A phenylalanine, lying close to a cysteine, marks the site where this antibody Fv is modelled against a YolD-like family protein from Virgibacillus. Nothing here comes from an assay: all structures and effects on binding are a model's predictions.

Target: MQDRGTIKWTASTMMMPEQTAMLKKYFAETEHKEKPILDEQQLADINMKLQCALHNDLTVKVKHFKNHDYYHVKGKLKMINSKRCTLQLNDADHTEIAFENLLDVTVL

Starting design: VH: QVQLVQSGAEVKKPGASVKVSCETSGYKFIFELISWVRQAPGHGLEWMGWINLYDGVTNYAQKLQGRVTMTTDTSTSTAYMELRSLRSDDTAVYYCARSISYRTPLDYWGQGTLVTVSS VL: DIQMTQSPSSVSASVGDRVTITCRASQGISNYLAWFQHKPGKAPKLLIYAASNLRSGVPSRFSGSGSGTDFTLTISSLQPEDFATYYCQQSYSLPYTFGQGTRLEIK

A model of the two together, with the target as the first chain:
């Protein structure tokens, strides 16, 4: 049996749905992090570490921008998708990260 | 430090093909793209497509799909652009330009290659 | 395709003047916008990337602003070497597209 609307009586449900959505959007936007712009030296450092890890099958820890926040993922590099300019990791979730969203790489 | 050097000017007849080279030097990125951009006399800049120097993967502007082929020679760090079935409106200066990856700026440009297509 | 519309098409100005050139994208492109200077017989030169970042070696009289769809290049005090054609270019999606150019001429 599917519950439709009447079971959602919480503090947020005591407001009209459009008011609740507006408040959630407002708070999410105030917590958003900016995507930093990396200079060429920072990008060259990331590039060097990725090449080293690919050639030597090393594990990396990758900091990346996703959904207005910073995330880390750890694993070996699986492959490069040059058409989309992304890299794939051999982690549990098979993470794919666009190069433009890379913030830092650490070789472990 | 990054430098792009293009082949010399060419004069072609309609229906012919032209192949322009772009030799690159300096630091290389695994996502590095060489874009080809042309400018016809009295016109603005037109992006033609790009090729990844690392693995030769291409993306062409739809307008030129079927007439353009971009290739690489990794041993010489050289990108090539071939335009076939030339028409008089293909007369332009052809530039190669580098970006570190997709969505990064075209930060270094070749000197340009004039291709003239006339009867 | 994302169309880039520059304004004005040309501007006549004197050394020392402040010049503002605008660029409008037909859809949101975030900050994936570059400005180029192009002189006859030379390759285009990158001035501004990511809408507002001044490339190393470019004089500080050049500045960029904007995000989304509306972008501005400003030259705060024109110098003789600034007379050129200026292009905006989006790198948000393929095909990359340029504005039609703004020709800046000596008055």

Numbering is sequential along each chain, not by an antibody scheme. Antibody residues are marked heavy or light, and all others belong to the target. The starting design is the first lead.

## Mutant 1

The predicted affinity conferred by heavy Ile30→Met + heavy Thr58→Gln + heavy Asn59→Trp + light Ala50→Tyr falls far short of the current lead's. In the lead, heavy Ile30 rests against Leu50 and Gln51, while heavy Asn59 and the backbone of heavy Thr58 hydrogen-bond to Lys83. The mutant cannot be placed reliably, so its contacts are unknown.

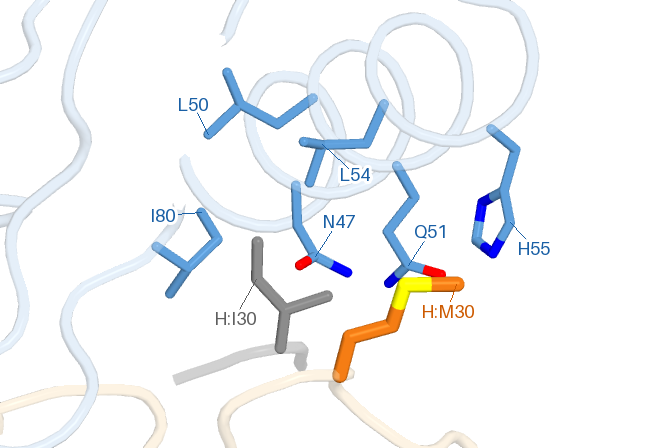
Heavy Ile30→Met overlaid on the earlier pose near Asn47, Leu50 and Gln51, with the old side chain gray, the new one orange and target residues blue. Throughout, dashed lines are the polar contacts of just the one model drawn; some don't hold up in repeat predictions, and the text doesn't count them.

## Mutant 2

In our computational screen, heavy Asn52→Phe is predicted to strengthen binding. The asparagine only grazes Ser82, whereas the ring lies against Ser82, Cys85 and Phe99, probably burying nonpolar surface that a small amide cannot cover. Heavy Tyr54 also gains Ile80, though heavy Ser101 loosens from Phe99. This becomes the current lead.

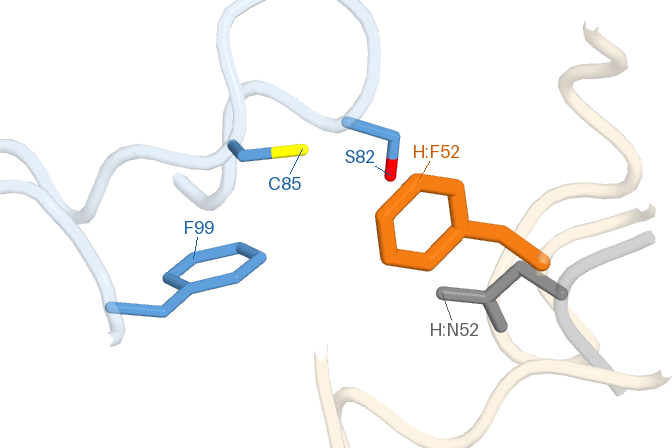
Heavy Asn52→Phe beside Ser82, Cys85 and Phe99.

## Mutant 3

With heavy Ile30→Pro + heavy Tyr54→Ile + heavy Val57→Leu + light Tyr32→Met, the antibody likely ranks far below the current lead as a binder. No dependable pose emerges. Proline may distort the heavy backbone that bonds to Asn47, and methionine cannot reproduce light Tyr32's hydrogen bonds to Lys35 and Glu100.

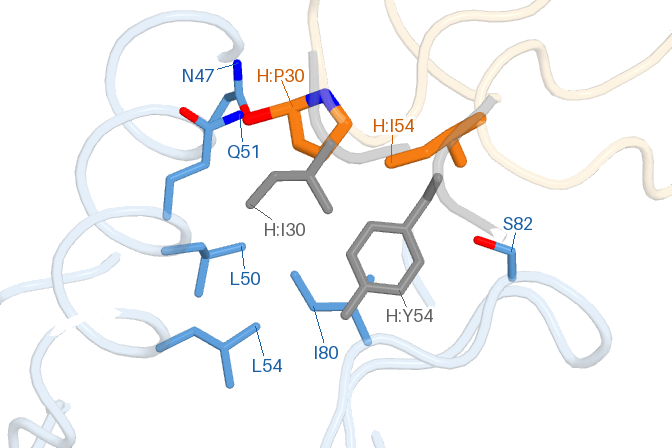
Heavy Ile30→Pro + heavy Tyr54→Ile near Asn47, Gln51 and Ile80.

## Mutant 4

For heavy Tyr102→Pro + heavy Arg103→Ile, the computed binding verdict is strongly unfavorable. Proline keeps the Cys85 contact and adds Phe99, but isoleucine meets Glu100 without arginine's salt bridge. Light Tyr32 also loses its bond to Glu100, so the cost may come from a carboxylate deprived of polar partners.

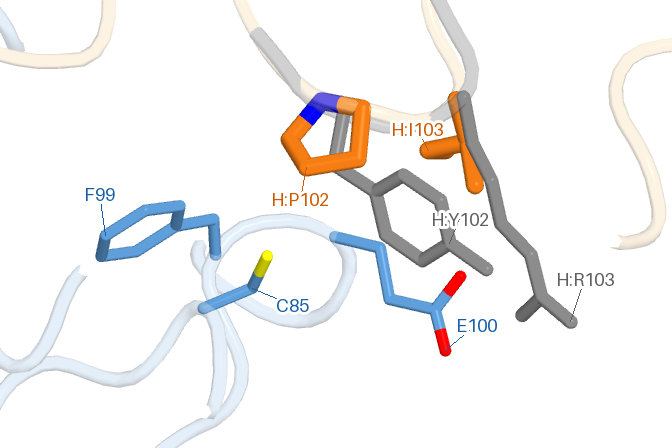
Heavy Tyr102→Pro + heavy Arg103→Ile with Cys85, Phe99 and Glu100.

## Mutant 5

The heavy Tyr27→Leu + heavy Ile30→Gln + heavy Phe52→Ile + heavy Ser101→Leu mutant greatly underperforms the current lead in modelled binding. It gives up heavy Tyr27's hydrogen bonds to Ala44 and Asn47, and the ring covering Cys85 and Phe99. Either loss could matter, but its placement is too uncertain to tell.

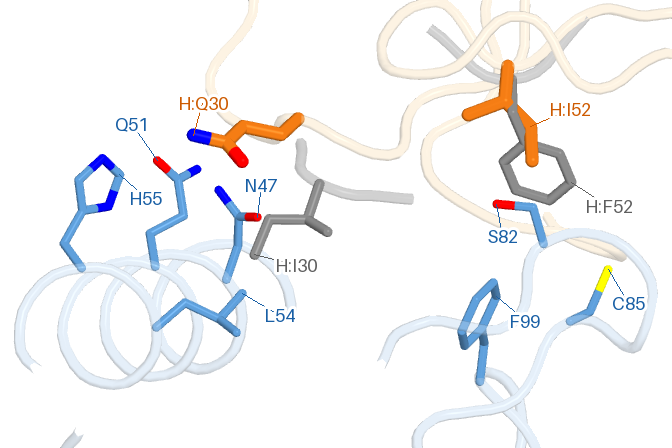
Heavy Ile30→Gln + heavy Phe52→Ile, laid onto the earlier pose near Gln51, Cys85 and Phe99.

## Mutant 6

Scoring of heavy Lys28→His + heavy Phe29→Met + heavy Phe31→Pro + heavy Tyr102→His places its predicted binding far below the current lead's. In the lead, heavy Phe31 sits among Leu50, Ile80, Phe99 and Leu102, a hydrophobic pocket that proline is unlikely to fill. The mutant yields no trustworthy structure to confirm this.

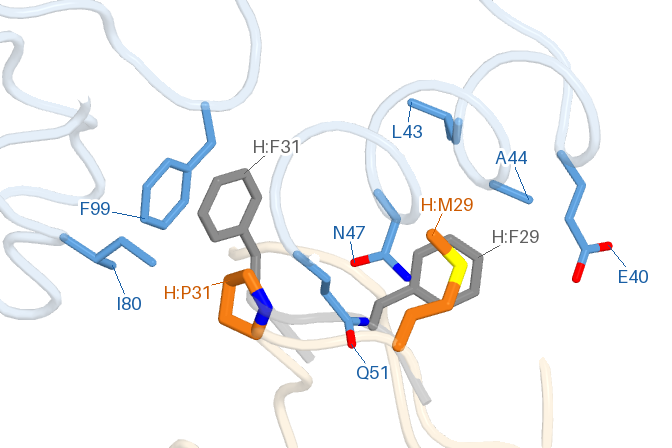
Heavy Phe31→Pro + heavy Phe29→Met, laid onto the earlier pose near Ala44, Ile80 and Phe99.

## Mutant 7

The predicted affinity conferred by heavy Ser101→Ile + heavy Tyr102→Pro + heavy Arg103→Ile + heavy Asp107→Tyr exceeds the current lead's. Where serine only brushes Phe99, heavy Ile101 engages Leu43, Asn47 and Phe99. Heavy Tyr107 removes a negative charge beside Glu40 and lies against Glu40 and Leu43. Heavy Pro102 spans Cys85 and Phe99, heavy position 103 moves from Glu100 to Cys85, and heavy Tyr27 trades its hydrogen bonds for contact with Met48.

Two of these mutations fare badly as mutant 4, so the difference comes from heavy Ile101, heavy Tyr107 or both, plausibly through added burial and less repulsion. All four are carried forward.

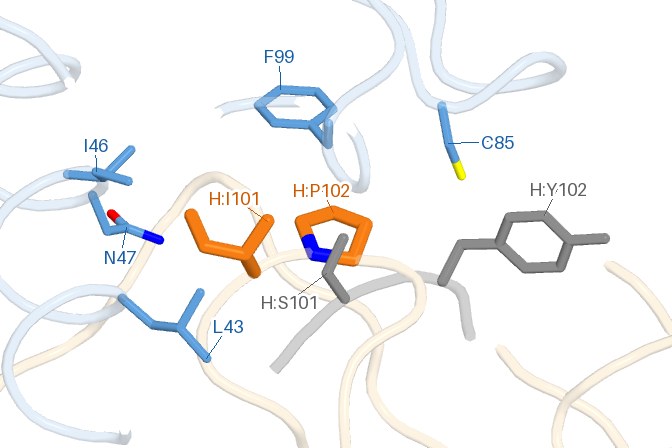
Heavy Ser101→Ile + heavy Tyr102→Pro with Leu43, Asn47, Cys85 and Phe99.

## Mutant 8

Our screen predicts that heavy Phe29→Leu + light Asn53→Thr strengthens binding. The leucine keeps Asn47 and exchanges Ala44 for Met48, perhaps a better fit along the helix, while light position 53 touches Ile37 either way. Heavy Phe52 gains Ile80 and heavy Tyr54 gains Leu54. Neither mutation is tested alone, and both join the current lead.

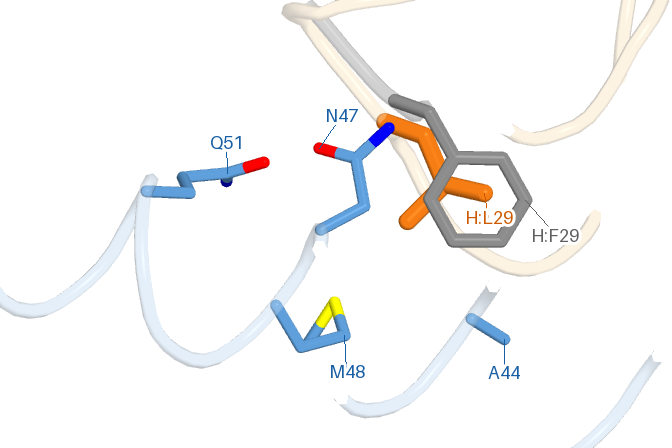
Heavy Phe29→Leu beside Ala44, Asn47 and Met48.

## Mutant 9

With heavy Ile30→Leu, the antibody is expected to bind less well than the current lead. Leucine retains both the packing and the backbone hydrogen bond at Gln51 and even adds Leu54, so the contacts do not explain the drop.

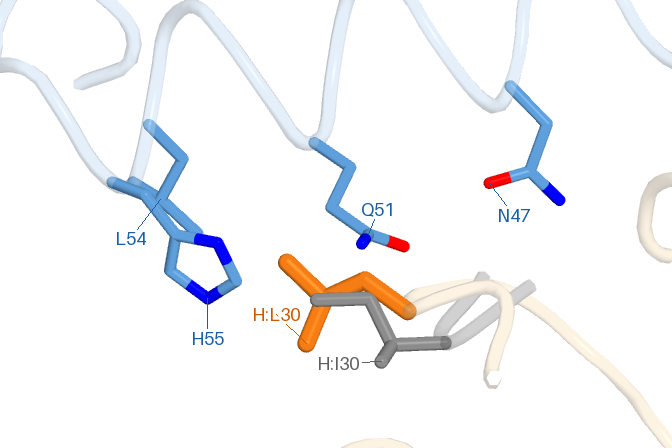
Heavy Ile30→Leu beside Gln51 and Leu54.

## Mutant 10

For heavy Leu33→Asn + heavy Phe52→Trp + heavy Asp55→Glu + heavy Tyr108→Ser, the predicted binding verdict is very unfavorable. In the lead, the first two positions cover Cys85, Ile80 and Phe99, heavy Asp55 hydrogen-bonds to Ser82, and heavy Tyr108 to Glu40. The mutant finds no settled pose, leaving the cause unresolved.

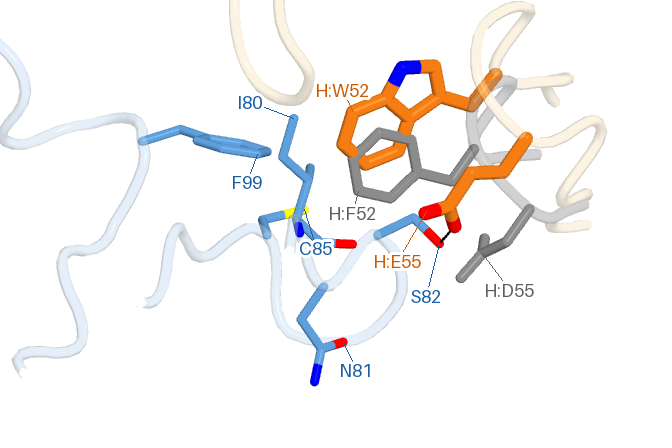
Heavy Phe52→Trp + heavy Asp55→Glu near Ile80, Ser82 and Phe99.

## Mutant 11

The heavy Glu32→Ile mutant underperforms the current lead in computed binding. Both side chains merely skim Asn47, and the contacts offer no explanation.

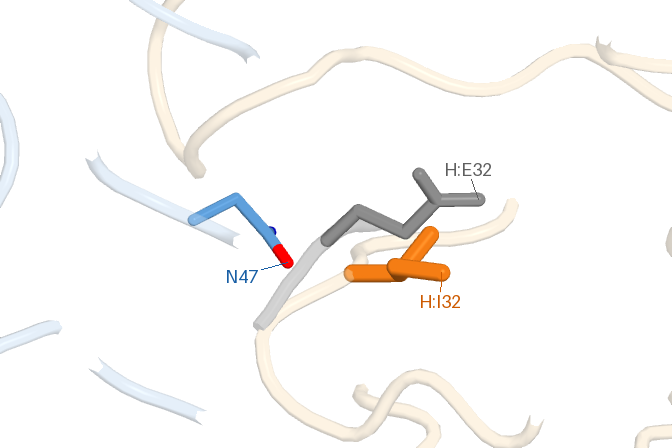
Heavy Glu32→Ile beside Asn47.

## Mutant 12

Scoring of heavy Tyr27→Met + heavy Glu32→Ile + light Tyr49→Met + light Leu94→Ser puts its predicted binding above the current lead's. Heavy Met27 settles against Met48, which the tyrosine by now hardly reaches. Heavy Ile32 still skims Asn47, light position 94 stays out of steady contact, light position 49 loses Ile37, and heavy Thr104 loses Leu43.

The flexible methionine's fit against Met48 may help, but no mutation can be credited alone. All four are kept, including the one that loses by itself in mutant 11.

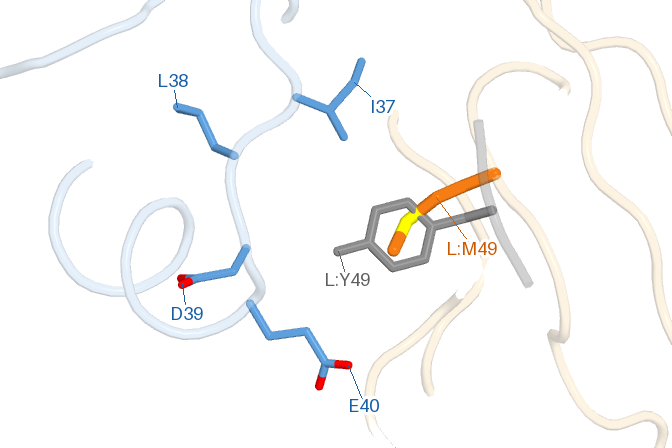
Light Tyr49→Met near Ile37, Leu38 and Glu40.

## Mutant 13

The modelled affinity conferred by heavy Tyr54→Asn trails the current lead's. Tyrosine lies across Leu54 and Ile80, whereas asparagine makes no lasting contact. It is probably too short and polar for this aliphatic patch.

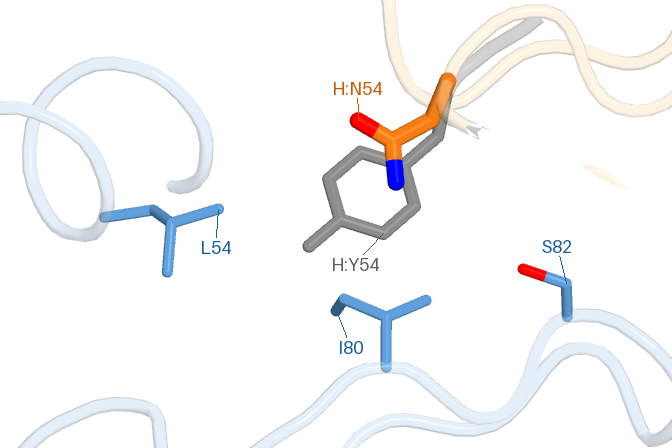
Heavy Tyr54→Asn with Leu54, Ile80 and Ser82.

## Mutant 14

In our screen, heavy Ile30→Pro + heavy Leu33→Val + heavy Asp55→Asn + heavy Ile103→Val is predicted to weaken binding sharply. No reliable complex results. The two valines shorten side chains that cover Cys85, and proline may disturb the backbone bond to Gln51.

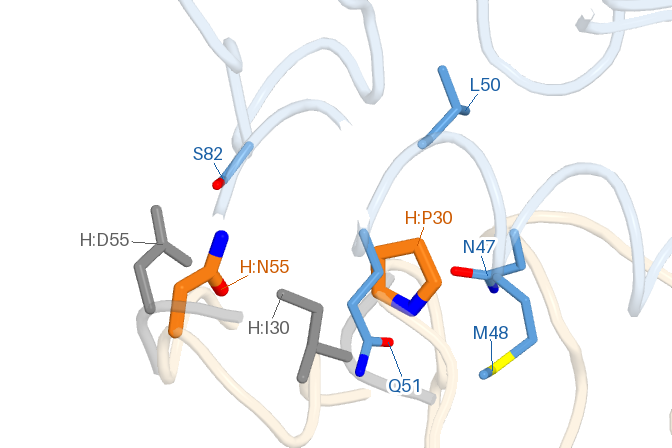
Heavy Ile30→Pro + heavy Asp55→Asn, laid onto the earlier pose near Gln51 and Ser82.

## Mutant 15

With heavy Ile30→Tyr + heavy Leu33→Arg + heavy Phe52→Thr + heavy Ile101→Phe, predicted binding ranks below the current lead's. Heavy Phe101 reaches Leu50 and Leu102, but heavy Thr52 keeps only Ser82, heavy Arg33 scarcely meets Cys85, and heavy Phe31 loses Phe99. Both backbone bonds to Gln51 also vanish. These losses apparently outweigh the new contacts.

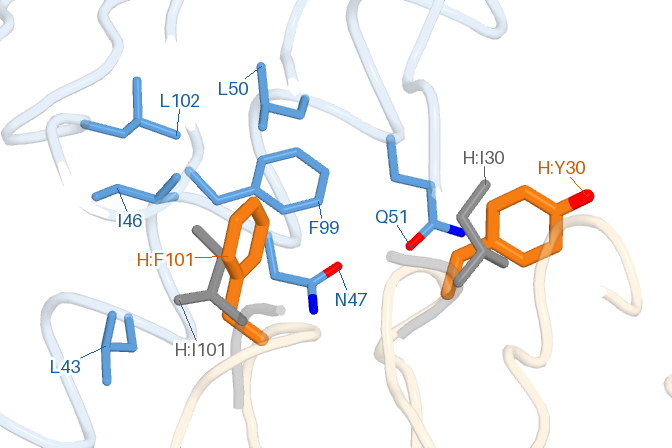
Heavy Ile101→Phe + heavy Ile30→Tyr with Leu50, Gln51, Phe99 and Leu102.

## Mutant 16

For heavy Leu29→Ile + heavy Asp55→Gly, the computed binding verdict is heavily unfavorable. Isoleucine holds Asn47 but lets go of Met48, glycine forfeits the hydrogen bond to Ser82, and heavy Ile103 slips off Cys85. Either mutation could be responsible.

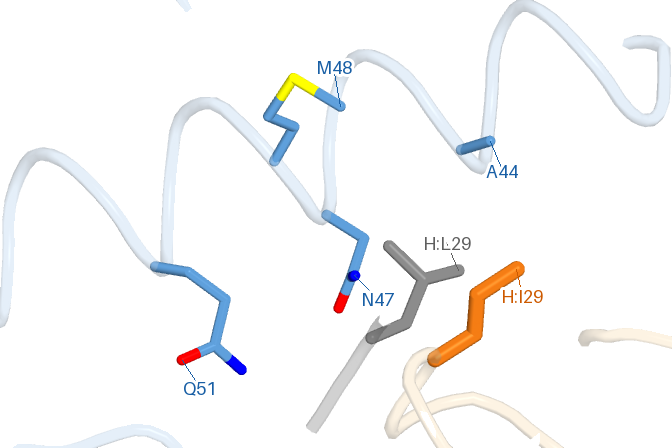
Heavy Leu29→Ile beside Asn47 and Met48.

## Mutant 17

The heavy Asp55→Leu + heavy Ile100→Asn + heavy Pro102→Leu + light Thr53→Leu mutant falls far behind the current lead in predicted binding. Its pose is uncertain. Leucine cannot supply aspartate's bond to Ser82, and asparagine seems a poor substitute for heavy Ile100 against Leu43 and Ala44.

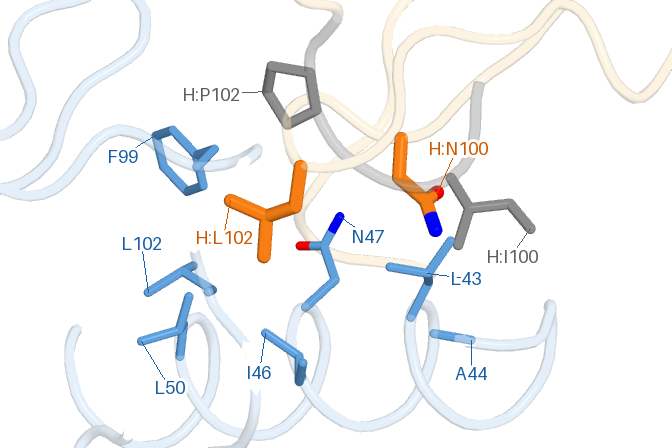
Heavy Ile100→Asn + heavy Pro102→Leu, laid onto the earlier pose near Leu43, Ala44 and Phe99.

## Mutant 18

Scoring of heavy Lys28→Arg + heavy Ile100→Thr + heavy Ile101→Thr + heavy Ile103→Pro sets its expected binding far below the current lead's. Heavy Arg28 preserves the backbone bond to Gln51, but both threonines draw back from Leu43, and heavy Pro103 leaves Cys85 for Glu100. Reduced hydrophobic cover is a likely cause.

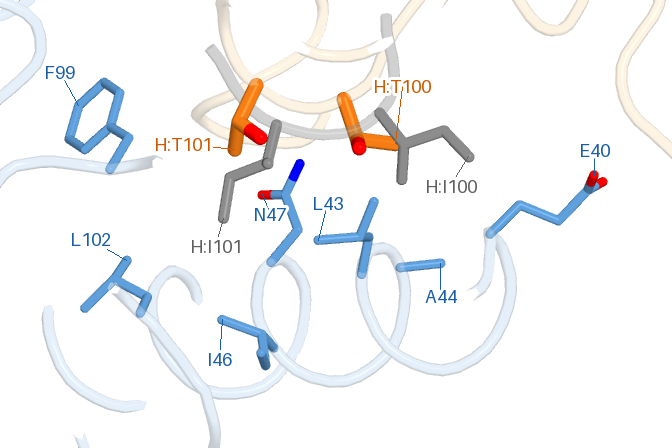
Heavy Ile100→Thr + heavy Ile101→Thr with Leu43, Asn47 and Phe99.

## The resulting design and the target's preferences

Mutant 12, which also carries the mutations of mutants 2, 7 and 8, is the best overall. Its interface is modelled with confidence, and it is predicted to bind far better than the start.

Final design: VH: QVQLVQSGAEVKKPGASVKVSCETSGMKLIFILISWVRQAPGHGLEWMGWIFLYDGVTNYAQKLQGRVTMTTDTSTSTAYMELRSLRSDDTAVYYCARSIIPITPLYYWGQGTLVTVSS VL: DIQMTQSPSSVSASVGDRVTITCRASQGISNYLAWFQHKPGKAPKLLIMAASTLRSGVPSRFSGSGSGTDFTLTISSLQPEDFATYYCQQSYSSPYTFGQGTRLEIK

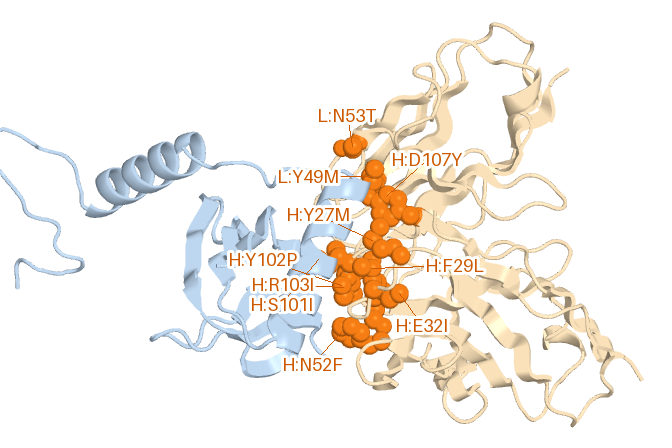
The final complex, with the target pale blue, the antibody pale orange and side chains that differ from the start as orange spheres.

The predictions favor broad hydrophobic cover around Phe99, Cys85 and Ile80, supplied by the heavy chain. Aromatic rings suit heavy positions 31, 52 and 54. Heavy Ile100, heavy Ile101 and heavy Tyr107 cover Leu43, while heavy Leu33, heavy Pro102 and heavy Ile103 surround Cys85. Heavy Met27 and heavy Leu29 meet Met48.

Polar contacts complete the favored interface. The heavy backbone bonds to Asn47 and Gln51, heavy Asp55 bonds to Ser82, and Glu40 pairs with heavy Tyr108 and light Arg55.

The predictions argue against small polar replacements in the hydrophobic core, an acidic residue beside Glu40, and replacing heavy Ile30 or heavy Asp55. Among these preferences, only those at heavy positions 30, 52 and 54 rest on single mutations. The rest are inferred from combinations, and a mutation that loses in one setting can still belong to a better design in another.